Scientist: The target is an SseB protein N-terminal domain-containing protein from Erysipelotrichales: MEQRNLDNRRIELLLDYLNNQSNEDYYEELFTYVAESSYFYVLVSFSKRPVAQKDGNYLLQNDTNISFPVLTNSRGKYYPVFTSLKECEKWVEYDVHKATVLTLCIDDFIDILNRDTKGMGIVINAFNQSFIISKEMLIHLKKVRDQNHPIHRHTIFEHLK

The starting design is an 83-residue minibinder: MSSFSKKEYSQYVAVIRFILKKYLESNGYKIIPHKKDEESVLAAFYKDEDGNTVYFVFELIADPDVDYINVKVRQAKSEDDIN

Predicted complex (target, then binder):
């Protein structure tokens, strides 16, 4: 399994603050982290545990079911993402002993949501702060990020004068 | 009982292919060009430490009673068994 350890402690703190009180500076800081390549865990579960190999990879067993969770409620269909493994473990419907994580970023979420027209967005820490970011907001954040990229954005701006 | 439209099914396949491909490539698998059918979404192989090649076909399992899409892993002995 990929063994990336994420450090989203500042994001978690911002989510806690915003869960208690709206604050434009905290929203701006949170969305800046999300736009500028913060990674989140996406849960993948297996009906049979993959077999560890000496090279550090995992061999899938025959007849394994692989499940990709999606949350659907009265507000819509949202892809769950998590700031930490501790947040993943709050999902009691999945056996965390037969699960692993992918690490995905805003670009990946946009790619997923463009493939699924019923997808409304992502939900960060669905079993804690439950913070929703809409598909439209994710696309907007990416545009703002890409407009602020150093070298290529400067060159493009000079041509647009 | 819910059912998938052809467009909805194709969208689920595209999402699953994207996520599954990222998992496989990060875990040392190689994606194989595969003739897609209604049940098969991806094929791959993995070379183990002994130099043996294990082939895989990933089949979409649609279950209208759940809010997710399952993928079934099927091992194959050779590339000929994939197609």
């Amino acid at each position: 399994m990929e063994q990336r350890n994420l450090d989203n402690r500042r994001i978690e703190l911002l989510l806690d603050y915003l869960n208690n009180q709206s604050n434009e500076d905290y929203y701006e800081e949170l969305f800046t982290y999300v736009a500028e390549s913060s990674y989140f865990y996406v849960l993948v579960s297996f009906s049979k545990r993959p077999v560890a190999q000496k090279d550090g990879n995992y061999l899938l067993q025959n007849d394994t079911n692989i499940s990709f969770p999606v949350l659907t409620n009265s507000r819509g269909k949202y892809y769950p993402v998590f700031t930490s493994l501790k947040e993943c473990e709050k999902w009691v419907e999945y056996d965390v002993h037969k699960a692993t994580v992918l690490t995905l970023c805003i670009d990946d979420f946009i790619d997923i949501l463009n493939r699924d027209t019923k997808g409304m967005g992502i939900v960060i820490n669905a079993f804690n702060q439950s913070f929703i970011i809409s598909k439209e907001m994710l696309i907007h954040l990416k545009k703002v990020r890409d407009q602020n990229h150093p070298i290529h954005r400067h060159t493009i701006f000079e041509h647009l004068k | 009982m819910s059912s998938f439209s052809k467009k909805e099914y194709s969208q689920y396949v595209a999402v699953i292919r994207f996520i599954l491909k990222k998992y496989l490539e990060s875990n040392g698998y190689k994606i194989i060009p595969h003739k897609k059918d209604e049940e098969s979404v991806l094929a791959a192989f993995y070379k183990d430490e002994d130099g043996n090649t294990v082939y895989f076909v990933f089949e979409l399992i649609a279950d209208p009673d759940v809010d997710y899409i399952n993928v079934k892993v099927r091992q194959a002995k050779s590339e000929d068994d994939i197609n």

Where do they meet?

Colleague: The binder's first helix lies against target F68, I112 and R115. Its third strand pairs with the target backbone at D63, T64 and I66, while several binder aromatics cover target L59 and L60. All structures and binding effects here are computed predictions, not laboratory measurements.

Scientist: With that design as the reference, what does Q75Y do?

Colleague: It is predicted to leave binding about the same, so the reference stays. On the third strand, tyrosine keeps glutamine's hydrogen bonds to target L60 and N62 and adds contact with Q61, to no evident benefit.

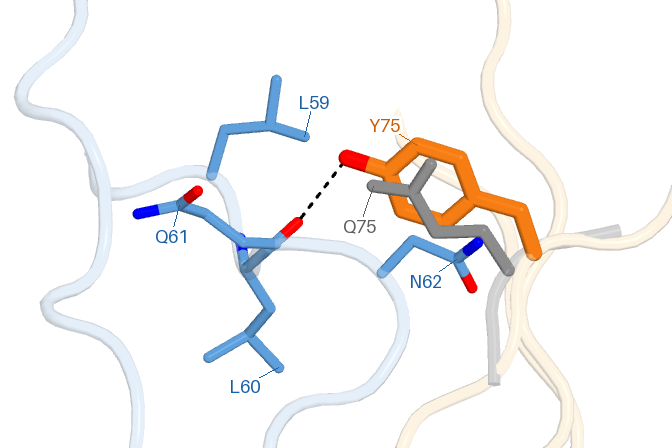
Q75Y is shown beside target L59, L60, Q61 and N62, with the old side chain gray, the new one orange and target residues blue. Dashes in these pictures mark polar contacts in a single prediction; the text counts only contacts that most of the models share.

Scientist: And V73I, on the same strand?

Colleague: That substitution is predicted to boost binding greatly, and the candidate becomes the reference. Valine touches target L60, T64 and I66, whereas isoleucine rests against L60, Q61 and N62. The pose shifts: binder V71 takes over backbone pairing with target D63 and T64, and binder Y12 and V15 gain contacts with target F68. The slightly larger side chain may favor a better alignment of both strand and helix.

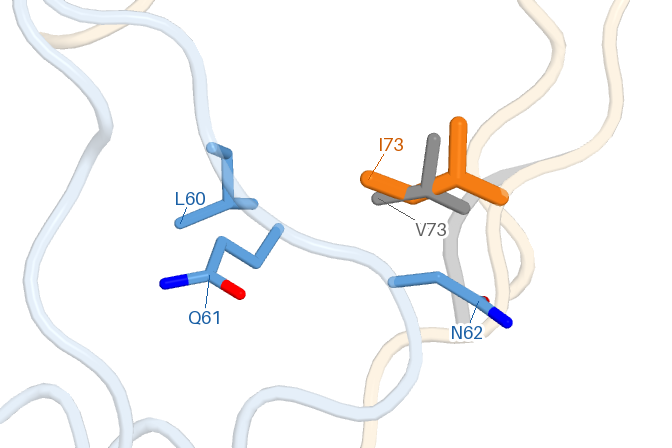
V73I is shown with target L60, Q61 and N62, the old binder overlaid on the new pose.

Scientist: What about Y46S, in the first strand?

Colleague: Predicted binding hardly moves, and Y46 stays. Serine gives up tyrosine's hydrogen bond to target D55 and its packing against N57 and L59. Those contacts may be dispensable, or new ones between binder N27 and target N57 may compensate.

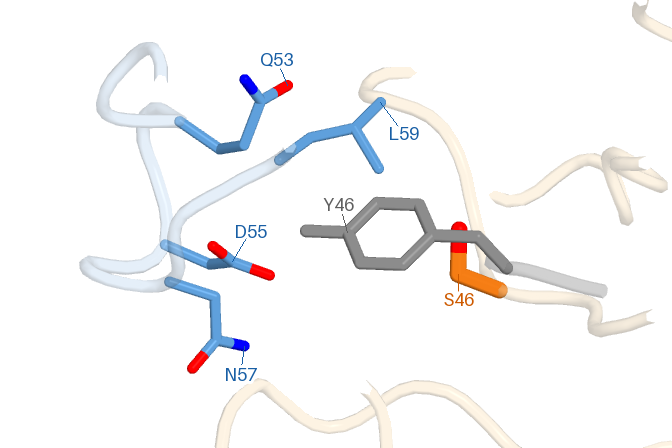
Y46S is shown with target Q53, D55, N57 and L59.

Scientist: How does F45S+I73V fare?

Colleague: The pair is predicted to destabilize the complex severely. Neither residue at first-strand position 45 makes lasting target contact, while valine returns to target T64 and I66, and binder V15 leaves target F68. Undoing V73I is the likely cause, though F45S could also affect the binder's fold.

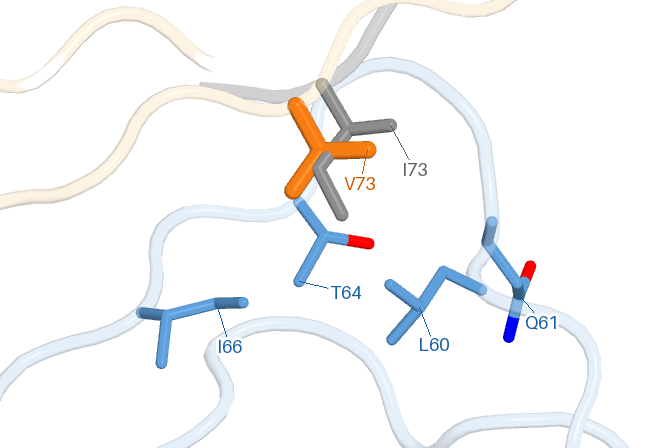
I73V is shown with target L60, Q61, T64 and I66, the old binder overlaid on the new pose.

Scientist: What happens with F18D+G28H?

Colleague: This candidate is predicted to diminish binding. The helix's F18 spreads across target D108, D111, I112 and R115, but aspartate keeps only R115, forming a salt bridge. In the binder loop, histidine adds a hydrogen bond to target N57. The new polar contacts may not repay the lost aromatic packing, although the two substitutions' effects can't be separated.

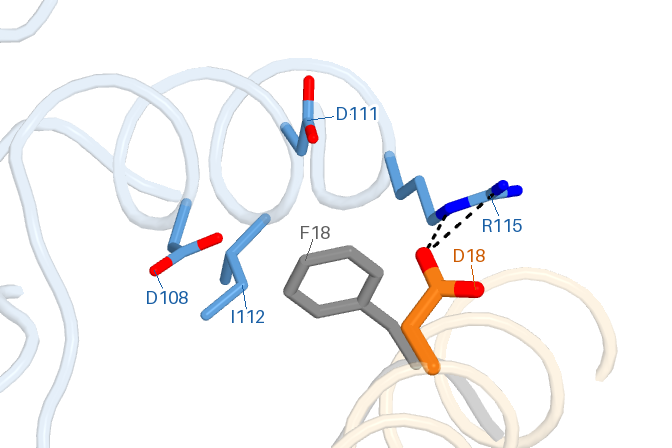
F18D is shown with target D108, D111, I112 and R115.

Scientist: And Q11K, earlier in the helix?

Colleague: It is predicted to diminish binding sharply. Glutamine lies against target R115 and hydrogen-bonds to T117, including its backbone. Lysine merely touches T117, and the helix loses contacts with target F68. Lysine cannot accept hydrogen bonds, and its positive charge may sit poorly near target R115.

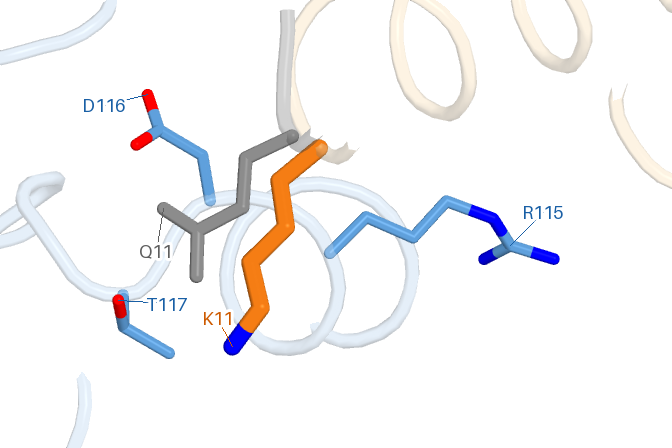
Q11K is shown with target R115, D116 and T117.

Scientist: What does L20F+I69Y give?

Colleague: A strongly destabilized complex is predicted. On the helix, F20 packs against target I66 and F68, where leucine only grazes the surface. On the third strand, Y69 hydrogen-bonds to target K77, Y79 and D116, and its backbone pairing moves from target I66 to F68. The pose shifts, and binder Y12 and V15 lose target F68, so the added bulk may displace a better arrangement.

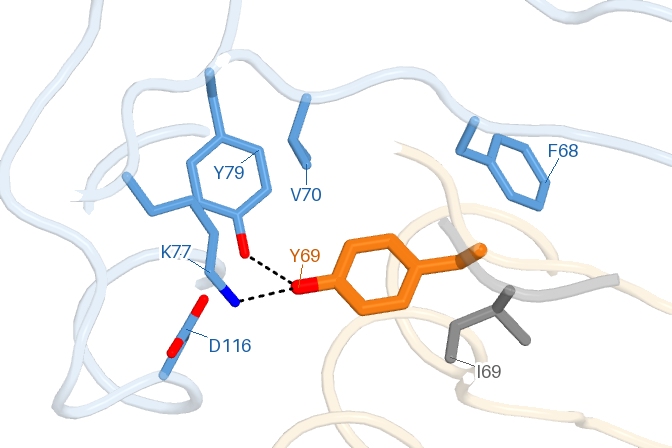
I69Y is shown with target F68, V70, K77, Y79 and D116, the old binder overlaid on the new pose.

Scientist: How about I69V alone?

Colleague: The complex is predicted to be about as stable, so I69 remains. Both residues pair with target I66 through the backbone, which a slightly smaller side chain preserves.

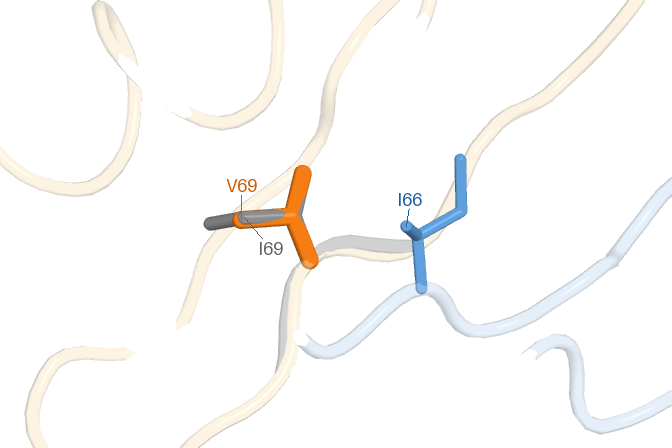
I69V is shown with target I66.

Scientist: And G28T, in the loop?

Colleague: It is predicted to destabilize the complex drastically. Glycine only brushes target N57, and the threonine candidate cannot be placed reliably, so contacts don't explain the result. Perhaps the loop needs a backbone shape that a beta-branched residue resists.

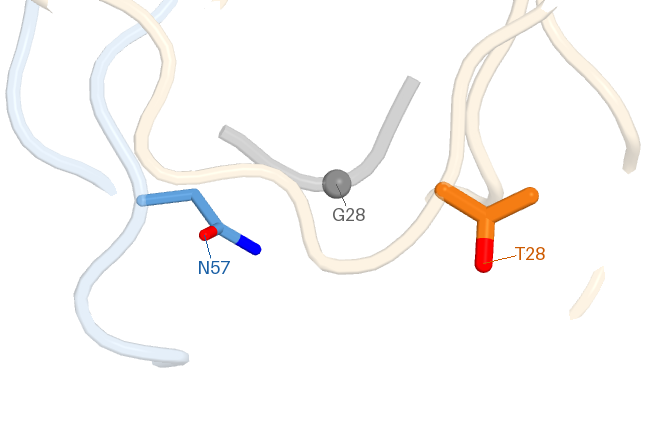
G28T is shown near target N57, the candidate overlaid on the earlier pose.

Scientist: What comes of I19Y+V71T?

Colleague: Together they are predicted to diminish binding greatly, leaving the binder's placement uncertain. In the reference, helix residue I19 nestles among target V44, F68 and I112, and strand residue V71 touches target I66. Tyrosine might crowd the first patch, and threonine brings a hydroxyl to the second. Either could be responsible.

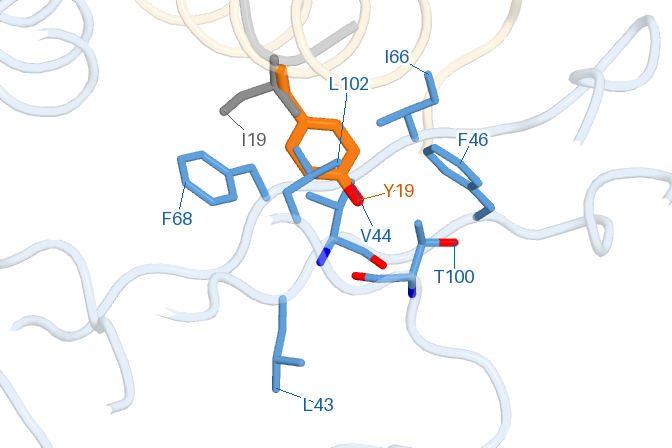
I19Y is shown amid target residues including V44, F46, I66 and F68, the candidate overlaid on the earlier pose.

Scientist: What about I16V+N27K?

Colleague: The prediction is diminished binding. The helix's I16 reaches target I66, S67 and F68, while the shorter valine retains only I66. In the loop, lysine still touches target Y58 but loses asparagine's hydrogen bond to its backbone. Both losses could matter.

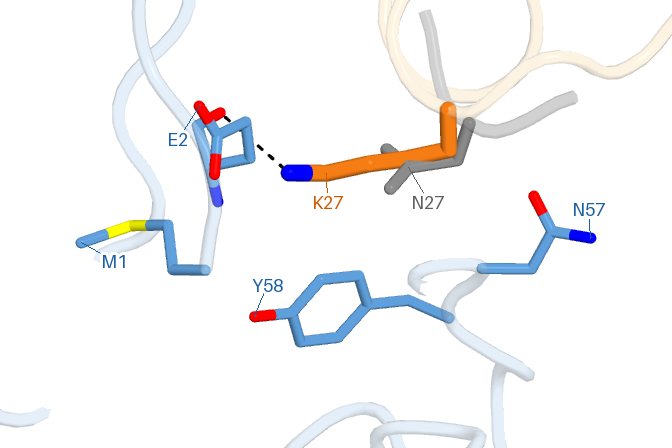
N27K is shown with target M1, E2, N57 and Y58.

Scientist: How does E49Q compare?

Colleague: Predicted binding is essentially unchanged, and the reference stands. Either loop residue leans on target K54, suggesting that this contact doesn't need a negative charge.

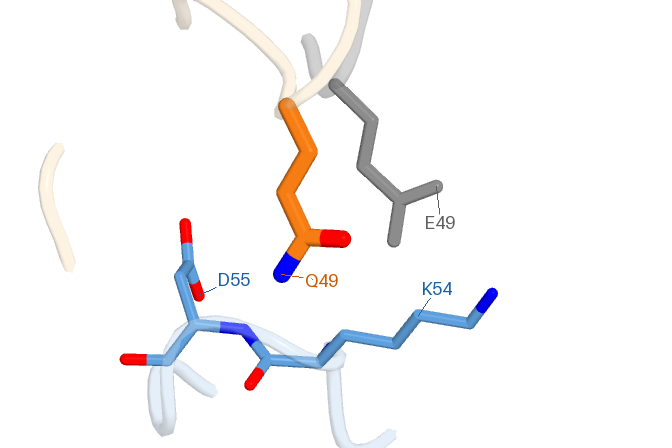
E49Q is shown with target K54 and D55.

Scientist: And Q11E+Y29H?

Colleague: This pair is predicted to stabilize the complex, and both substitutions join the reference. Glutamate keeps the hydrogen bonds to target T117 and adds contact with D116, despite their like charges. Nearby target R115 may offset that repulsion, which would also fit the Q11K result. In the loop, histidine loses tyrosine's hydrogen bond to target L60 and only skims Y58 and L59. Neither substitution can be credited alone.

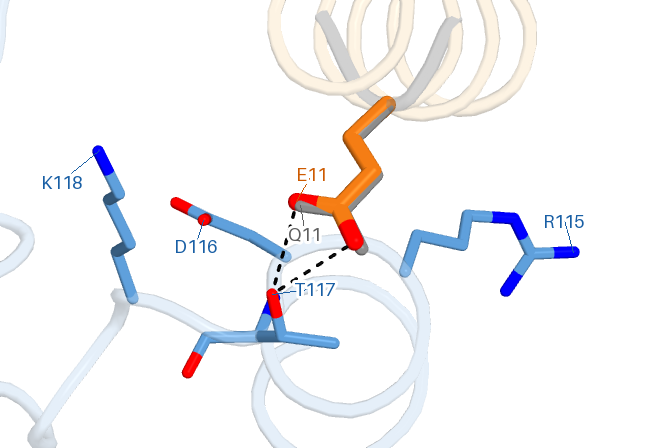
Q11E is shown with target R115, D116, T117 and K118.

Scientist: What does K22A+Y46F do?

Colleague: It is predicted to destabilize the complex. Alanine removes the helix's salt bridge to target D108 and most of its contact with L104. Phenylalanine keeps target L59 but loses N57 and the hydrogen bond to D55. Since Y46S is tolerated, K22A is the likelier cause, though it isn't isolated.

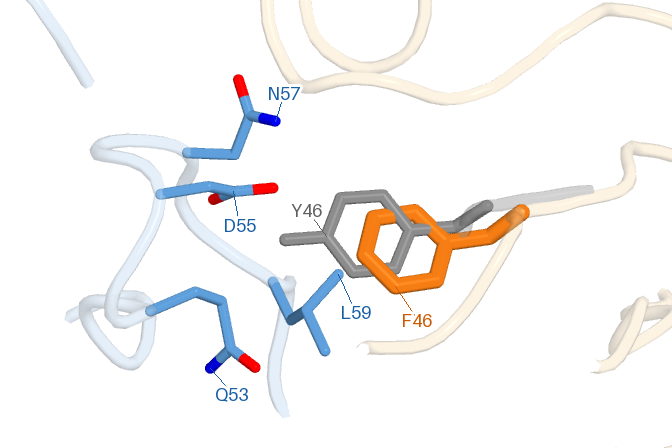
Y46F is shown with target Q53, D55, N57 and L59.

Scientist: And F18N?

Colleague: Asparagine is predicted to diminish binding. It scarcely reaches target D108, D111 and I112, which phenylalanine covers, and binder E11 loses target R115 and D116. New contacts from binder F4 to target L71, T72 and N73 apparently don't compensate. Taken with the F18D candidate, this suggests the position needs a broad nonpolar face.

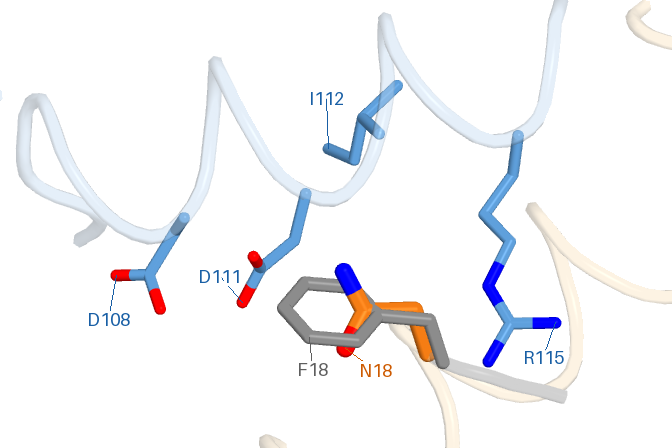
F18N is shown with target D108, D111, I112 and R115.

Scientist: Which design is best overall?

Colleague: The one carrying Q11E+Y29H+V73I, a combination predicted to boost binding greatly over the start, with a confidently modelled interface: MSSFSKKEYSEYVAVIRFILKKYLESNGHKIIPHKKDEESVLAAFYKDEDGNTVYFVFELIADPDVDYINVKIRQAKSEDDIN

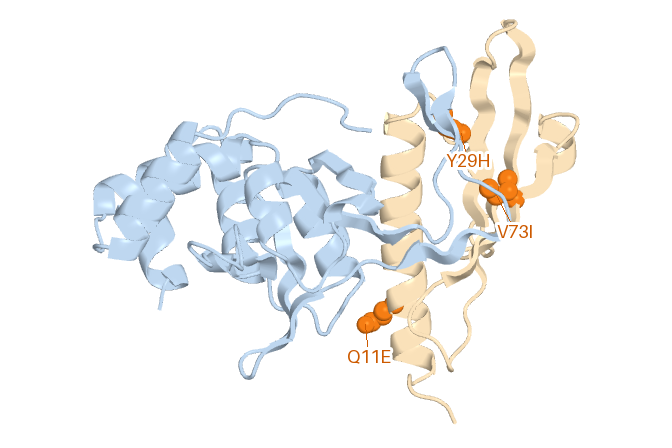
The whole final complex is shown with the target pale blue, the binder pale orange and the Q11E+Y29H+V73I side chains as orange spheres.

Scientist: So what does this target want from a binder?

Colleague: The predictions favor isoleucine at binder position 73, against target L60, Q61 and N62, with binder positions 69 and 71 pairing along the target backbone. On the helix, they favor aromatic F18 and a hydrogen-bond acceptor at position 11 facing target T117. Paired substitutions suggest, less firmly, keeping binder I16 and I19 against target F68 and binder K22 opposite target D108. Binder positions 46, 49 and 75 look more forgiving.

They disfavor lysine at binder position 11, small polar residues at 18 and threonine at 28, as well as the combinations that put aromatics at 19, 20 and 69. Extra local contacts appear to count for less than keeping the helix and strand seated together.